# A minibinder against a Lachnospiraceae transglutaminase-like protein

A tryptophan on a short helix was the most distinctive residue of the site studied here, on a transglutaminase-like domain-containing protein from Lachnospiraceae. All structures and binding outcomes below came from computation, and none from experiment.

Target sequence: MSQLQAKKNKKKSVHNRKGMSDYDRVLTAYNYLRSNCIYAYRGWQYNYANTAWGALVYGEAQCSGYARAMKALCDAIGVDCRYVHADSKASNPSHQWNQVRVGDKWCILDAQSGGFLLGSRTWKKKAGMSWDTKGLPTCNVTDYKK

Starting binder, 63 residues: MREKEREEMKETVEKLARYMLKEDAEAPSSPDHFEFFFKNPKAFLEKLIEVLKKFFEYFYKKK

The two are predicted to dock like this:
Amino acid sequence: MSQLQAKKNKKKSVHNRKGMSDYDRVLTAYNYLRSNCIYAYRGWQYNYANTAWGALVYGEAQCSGYARAMKALCDAIGVDCRYVHADSKASNPSHQWNQVRVGDKWCILDAQSGGFLLGSRTWKKKAGMSWDTKGLPTCNVTDYKK
Amino acid sequence: MREKEREEMKETVEKLARYMLKEDAEAPSSPDHFEFFFKNPKAFLEKLIEVLKKFFEYFYKKK
């Protein structure tokens, strides 16, 4: 087992006392990242643009940096979160985002583009995304409704 | 009570920051990625710790 899994378990235990729902936790981290990071238009050439440090400290990142930062923030606040990378059939094959668990539902989360708790249908139809779901939890088909 | 919570948060933040930098250093990147993380690792860690403290303060102020 990895050190990551042990850290996640410990952090979840520490933060459960806050009394926040998964929805509120995700929304808080999402808003924080979007308020403190802007897109790095010079692309992947930045040596920090694909890192959580680039998104959180420098404040400029590509989609991969946003996704890594969101994963790190979710880990810190006890929300299950996964990386997702587009495949070659996507409108943007280099795009990366997250799937996050809110209650018992897994939804699309893309802090860079502003996708908040979207279903797989929306992500495929409106964003033109395509990805390999092997090894990923099943994403909700419809957008999250609170 | 609040001072104890701040001390526990400090330990959590530092461990998280070190973990994040390890993950970032292993990310696929341009040739400059190694220079970025190896030239000044202490300064990178300190800035990340500072940001994570701000995030937790923001997070704990919600509701």

In the starting model, the target's Trp53 was contacted by binder Phe36, Phe44 and Leu48. The binder's first helix lay against target Ala52 and Ala76, while its third ran past target Val57, Tyr32 and Ile77. Each candidate carried one or more replacements in the binder and was compared with the working design, the best found up to that point.

## The first helix and the aromatic face of the third

With Y19S, M20K and K54N, computed binding went down sharply, and no reliable pose was found. Binder Met20 had rested on target Ala52, whereas binder Tyr19 had no stable contact and Lys54 only grazed target Tyr32. A charge in place of methionine may have suited the small nonpolar alanine poorly, but the replacements were not tested separately.

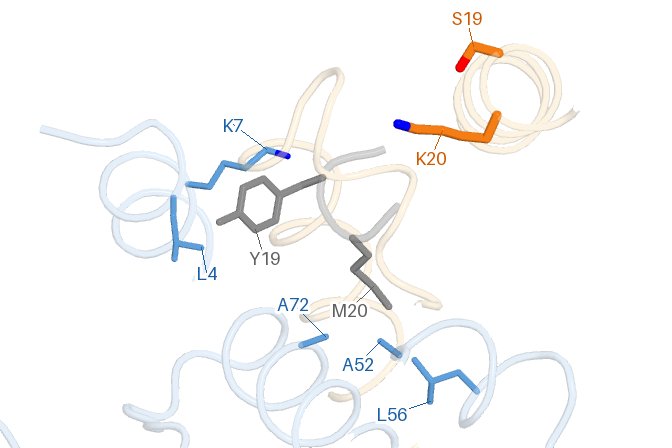
M20K and Y19S overlaid on the earlier pose near target Ala52, Leu56 and Ala72, with old side chains gray, new ones orange and target residues blue. Here and below, any dashes link polar atoms that lie close in one sampled model; the description keeps to bonds found in a majority of the models.

The combination M20E, K47R and Y58F also sent computed binding far down, leaving the pose uncertain. Previously, binder Lys47 had lain against target Val57, and binder Tyr58 against target Thr28 and Tyr32. The other changes were conservative, so the charge at position 20 was a plausible but unproven cause.

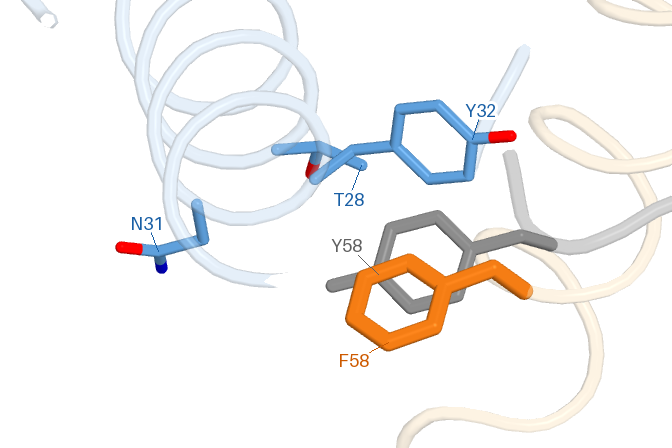
Y58F beside target Thr28, Asn31 and Tyr32.

For Y19E, F36Y and F56Q, computed binding went down, again without a dependable pose. Binder Phe36 had touched target Trp53, and binder Phe56 had touched target His15 and Ala76. Both became more polar, which may have weakened their packing.

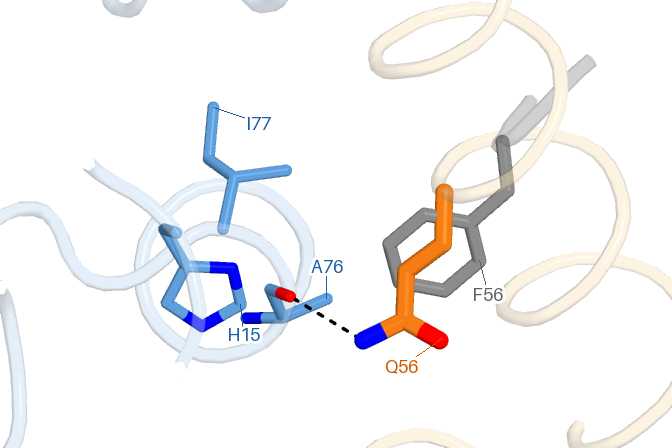
F56Q near target His15, Ala76 and Ile77.

F56E alone took computed binding down steeply. The binder could no longer be placed with confidence, which suggested that a carboxylate was poorly tolerated where the ring had covered target Ala76.

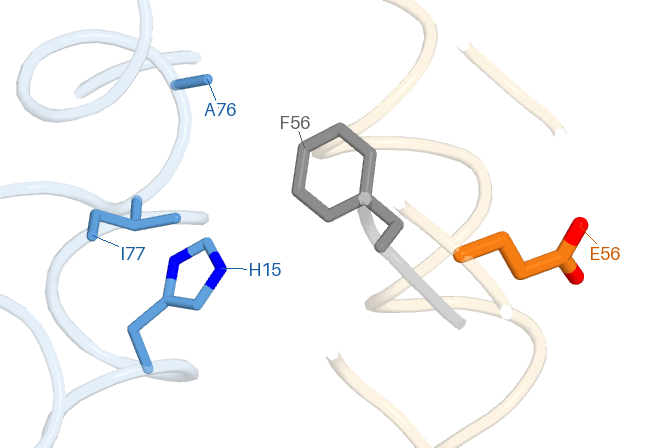
F56E near target His15, Ala76 and Ile77.

F56L left computed binding about level and was not retained. The leucine made no lasting target contact, and the pose shifted. Binder Thr12 gained a hydrogen bond to the backbone of target Ala76, and binder Lys15 reached that alanine while approaching the like-charged target Arg17. Contacts of binder Phe36, Phe55 and Lys62 with target Trp53, Ala29 and Thr28, respectively, were lost. Position 56 thus seemed to need nonpolar character more than a ring.

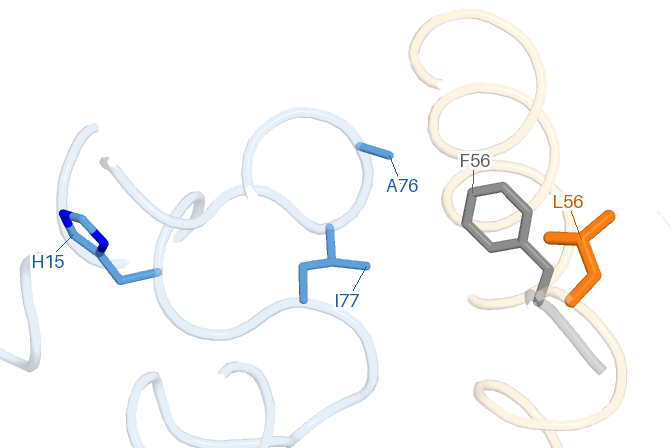
F56L near target His15, Ala76 and Ile77.

## The surface around target Tyr32

When K22Y, K54W and F55L were combined, computed binding went a long way down and no trustworthy pose emerged. Binder Lys22 had made no stable contact, but binder Phe55 had filled a hydrophobic patch formed by target Ala29, Tyr32, Leu73 and Ile77. Leucine may have filled it less well, although the bulky tryptophan next door could equally have been responsible.

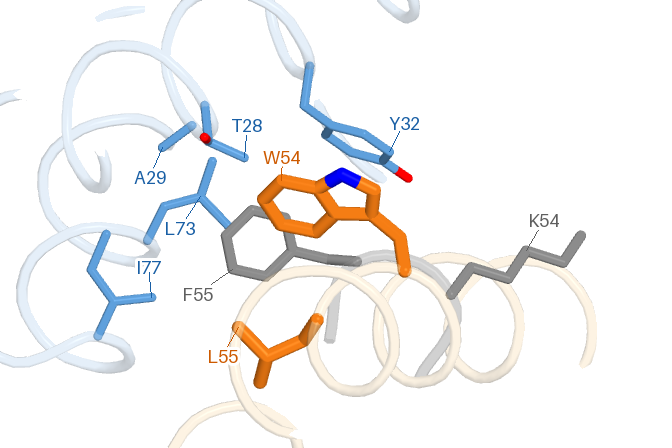
K54W and F55L beside target Thr28, Ala29, Tyr32, Leu73 and Ile77.

F55G by itself brought computed binding down heavily, with no reliable pose. Glycine offered no side chain to that patch and also tends to destabilize helices, so both packing and fold may have suffered.

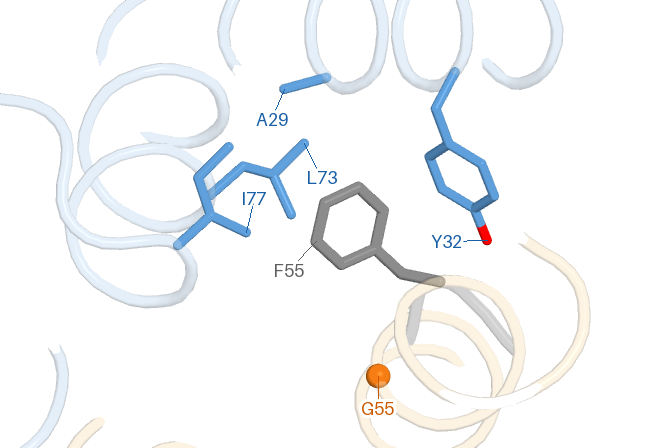
F55G overlaid on the earlier pose, with target Ala29, Tyr32, Leu73 and Ile77.

A candidate carrying Y19W, F44L and F55L saw computed binding go far down. Its placement was uncertain. It had given up the ring of binder Phe44 against target Trp53 as well as that of Phe55, and the cost could not be divided among the replacements.

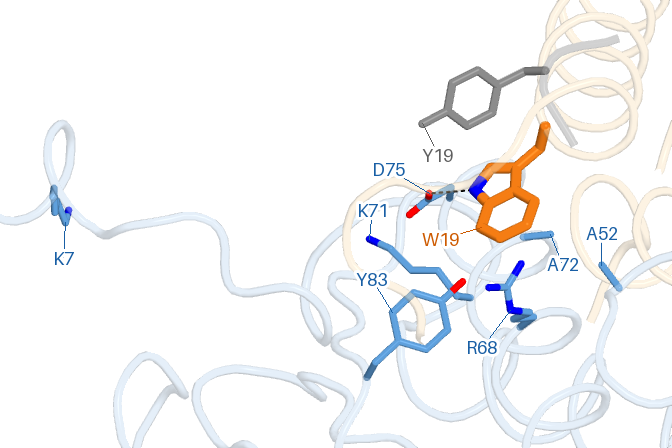
Y19W near target Arg68, Lys71, Ala72 and Asp75.

After K54Y, computed binding went down by a wide margin and the pose became unreliable. The lysine's faint contact with target Tyr32 did not explain so large an effect. Every candidate that replaced this lysine fared badly, suggesting that its charge or flexibility mattered.

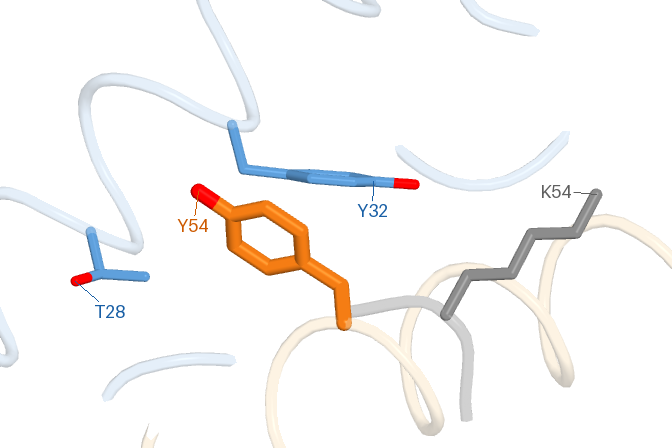
K54Y beside target Thr28 and Tyr32.

With V51A, computed binding went up, and this candidate became the working design. The alanine touched target Leu56 and Val57 just as the valine had, while binder Phe36 lost target Trp53 and binder Phe56 lost target His15. These contacts did not account for the gain. A smaller side chain that favors helices may have let the third helix settle more comfortably.

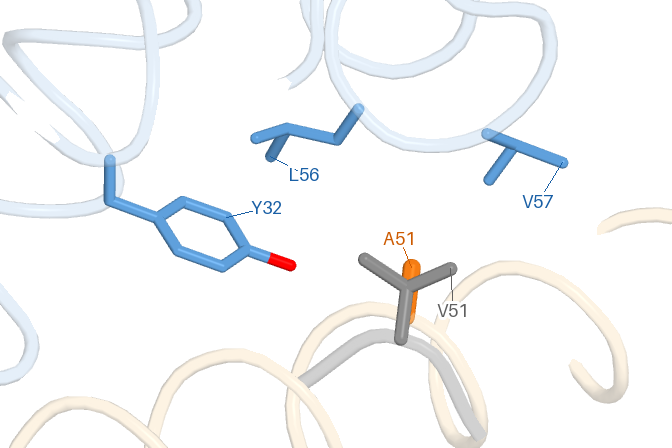
V51A with target Tyr32, Leu56 and Val57.

## The target's Asp75 helix and the edges of the site

E8K, E23L and F37N together left computed binding essentially unchanged and were not carried forward. None of these positions held a stable target contact before or after. Binder His33 lost its hydrogen bond to the backbone of target Asn47, at no evident cost.

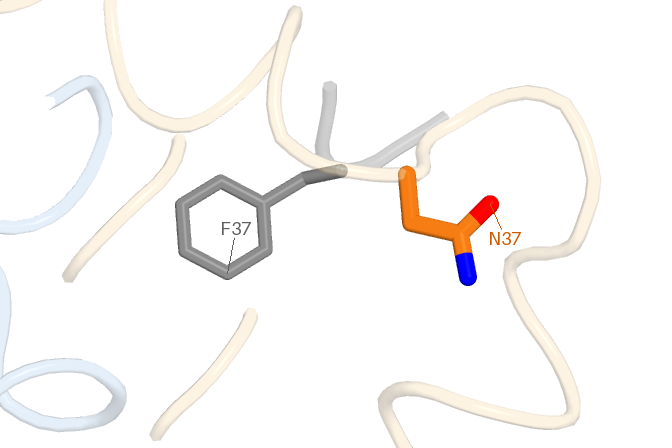
F37N, with the old binder overlaid on the new pose and no target residue near enough to draw.

On introducing M20Y, P28L and Y60K, computed binding went up, and all three were kept. Binder Met20 had by then been resting on target Ala72. The tyrosine kept that contact, and both packed against and hydrogen-bonded to target Lys71 and Asp75. A ring with a polar tip plausibly suited an alanine bordered by charges.

In the same candidate, binder Leu28 lay against target Thr51, whereas the proline had only brushed target Asn50 and Arg68. Binder Lys60 gave up the contact Tyr60 had made with target Arg17, and binder Leu16 gained target Asp75. No single replacement could be credited.

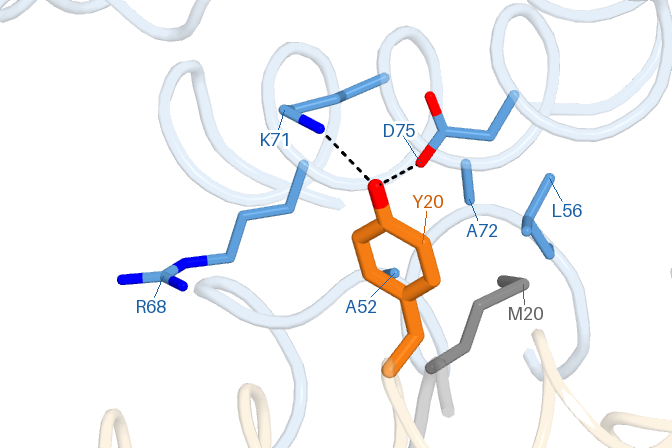
M20Y among target Ala52, Leu56, Arg68, Lys71, Ala72 and Asp75.

Y58N moved computed binding down. The asparagine still touched target Tyr32 but no longer reached target Thr28, suggesting that the larger ring had been useful for spanning both.

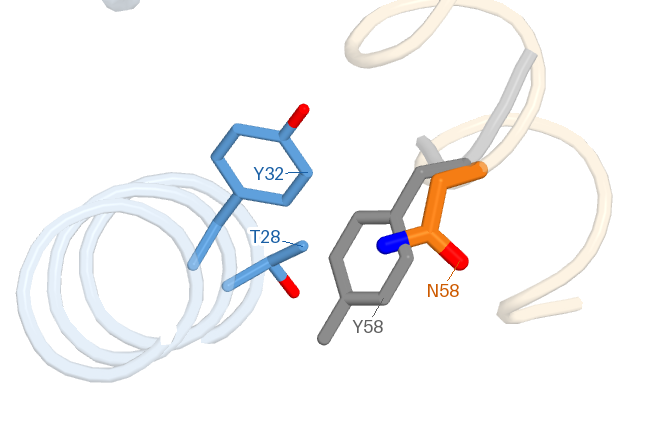
Y58N beside target Thr28 and Tyr32.

Computed binding went up with K15R, L16V and K63Q, which entered the working design. Binder Val16 kept the leucine's contacts with target Asp75 and Ala76 and added Ala72, while binder Thr12 came onto Ala76. Binder position 15 still had no stable contact, and position 63 stayed against target Met20. The shorter valine may have allowed a closer approach, though its effect was not isolated.

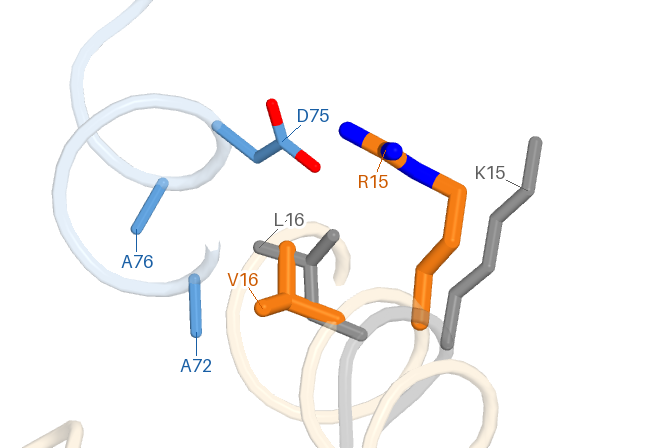
L16V and K15R beside target Ala72, Asp75 and Ala76.

## The target's Tyr48 loop and neighboring helices

The set H33A, F37M and K62Q took computed binding up and was adopted. Binder His33 had touched and hydrogen-bonded to target Asn47. Ala33 instead lay against target Tyr48, as did Met37, where the phenylalanine had lacked a stable contact. Binder Ala27 gained a backbone hydrogen bond to target Asn50, and position 62 remained on target Thr28. Nonpolar packing around the Tyr48 ring was a reasonable explanation for the set's effect.

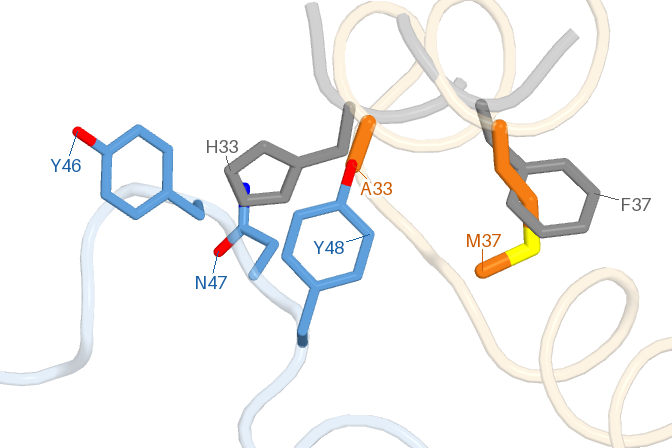
H33A and F37M beside target Tyr46, Asn47 and Tyr48.

With T12I, Y19K and A27V, computed binding held roughly steady, so the working design stood. Binder Ile12 stayed on target Ala76, and Val27 kept the backbone bond to target Asn50 while adding contact with target Arg68. Binder Lys19 and Arg15 formed new salt bridges to target Asp75, but Lys19 also sat near the positive target Lys71. Repulsion and the cost of shedding water may have offset the attraction.

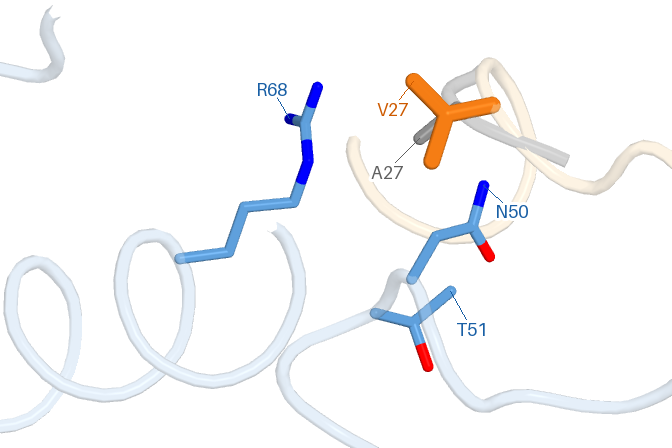
A27V near target Asn50, Thr51 and Arg68.

F44E, F55I and F59W sent computed binding down. Binder Glu44 still touched target Trp53 and hydrogen-bonded to it and to target Tyr58, but lost the phenylalanine's contact with target Tyr48. Binder Ala33 and Met37 also left that tyrosine, although Phe36 reached it, and target Trp53 traded binder Lys47 for Leu21 and Asp24. Binder Ile55 kept its patch and added target Thr28. Binder Trp59 retained only target Met20, losing Arg25, Thr28 and Ile77. Poorer packing at positions 44 and 59 may have outweighed the new bonds.

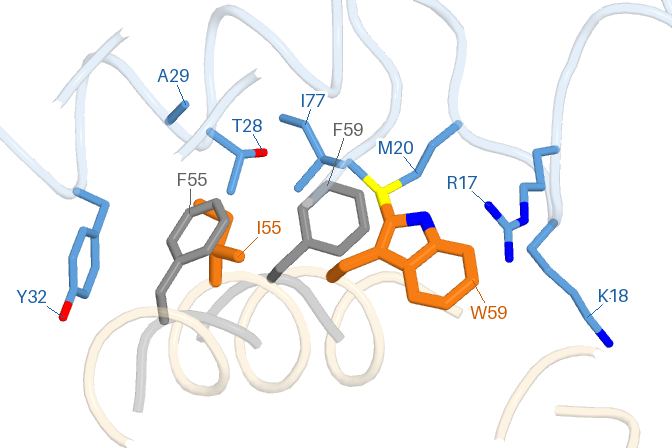
F55I and F59W with target Met20, Thr28, Ala29, Tyr32 and Ile77.

## The resulting interface

The best design combined V51A, M20Y, P28L, Y60K, K15R, L16V, K63Q, H33A, F37M and K62Q. Its computed binding was far above that of the starting binder, and its interface was predicted with confidence.

Final sequence: MREKEREEMKETVERVARYYLKEDAEALSSPDAFEFMFKNPKAFLEKLIEALKKFFEYFKKQQ

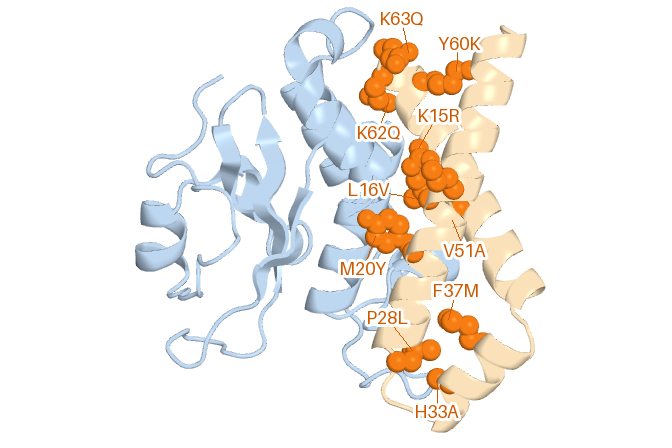
The final complex, with the target pale blue, the binder pale orange and side chains that differ from the start as orange spheres.

The predictions favored a largely nonpolar third helix. Binder Phe55 covered the target's Ala29, Tyr32, Leu73 and Ile77 patch, flanked by aromatic rings at 58 and 59 and a hydrophobic residue at 56. Binder Phe44 and Leu48 covered target Trp53. Small alanine was preferred to valine at 51, and lysine was worth keeping at 54, where it ultimately hydrogen-bonded to target Asn36.

Elsewhere, with the support coming from grouped replacements, the models favored binder Val16 and Tyr20 against the target's Asp75 helix, and nonpolar residues at 28, 33 and 37 around target Tyr48. Binder Asp24 bonded to the backbone of target Ala52 and Trp53 in both the starting and final models.

The predictions argued against glycine at 55, glutamate at 56, tyrosine at 54 and asparagine at 58, and less directly against a charge at 20 or 44. A candidate that added salt bridges to target Asp75 brought no net gain in computed binding.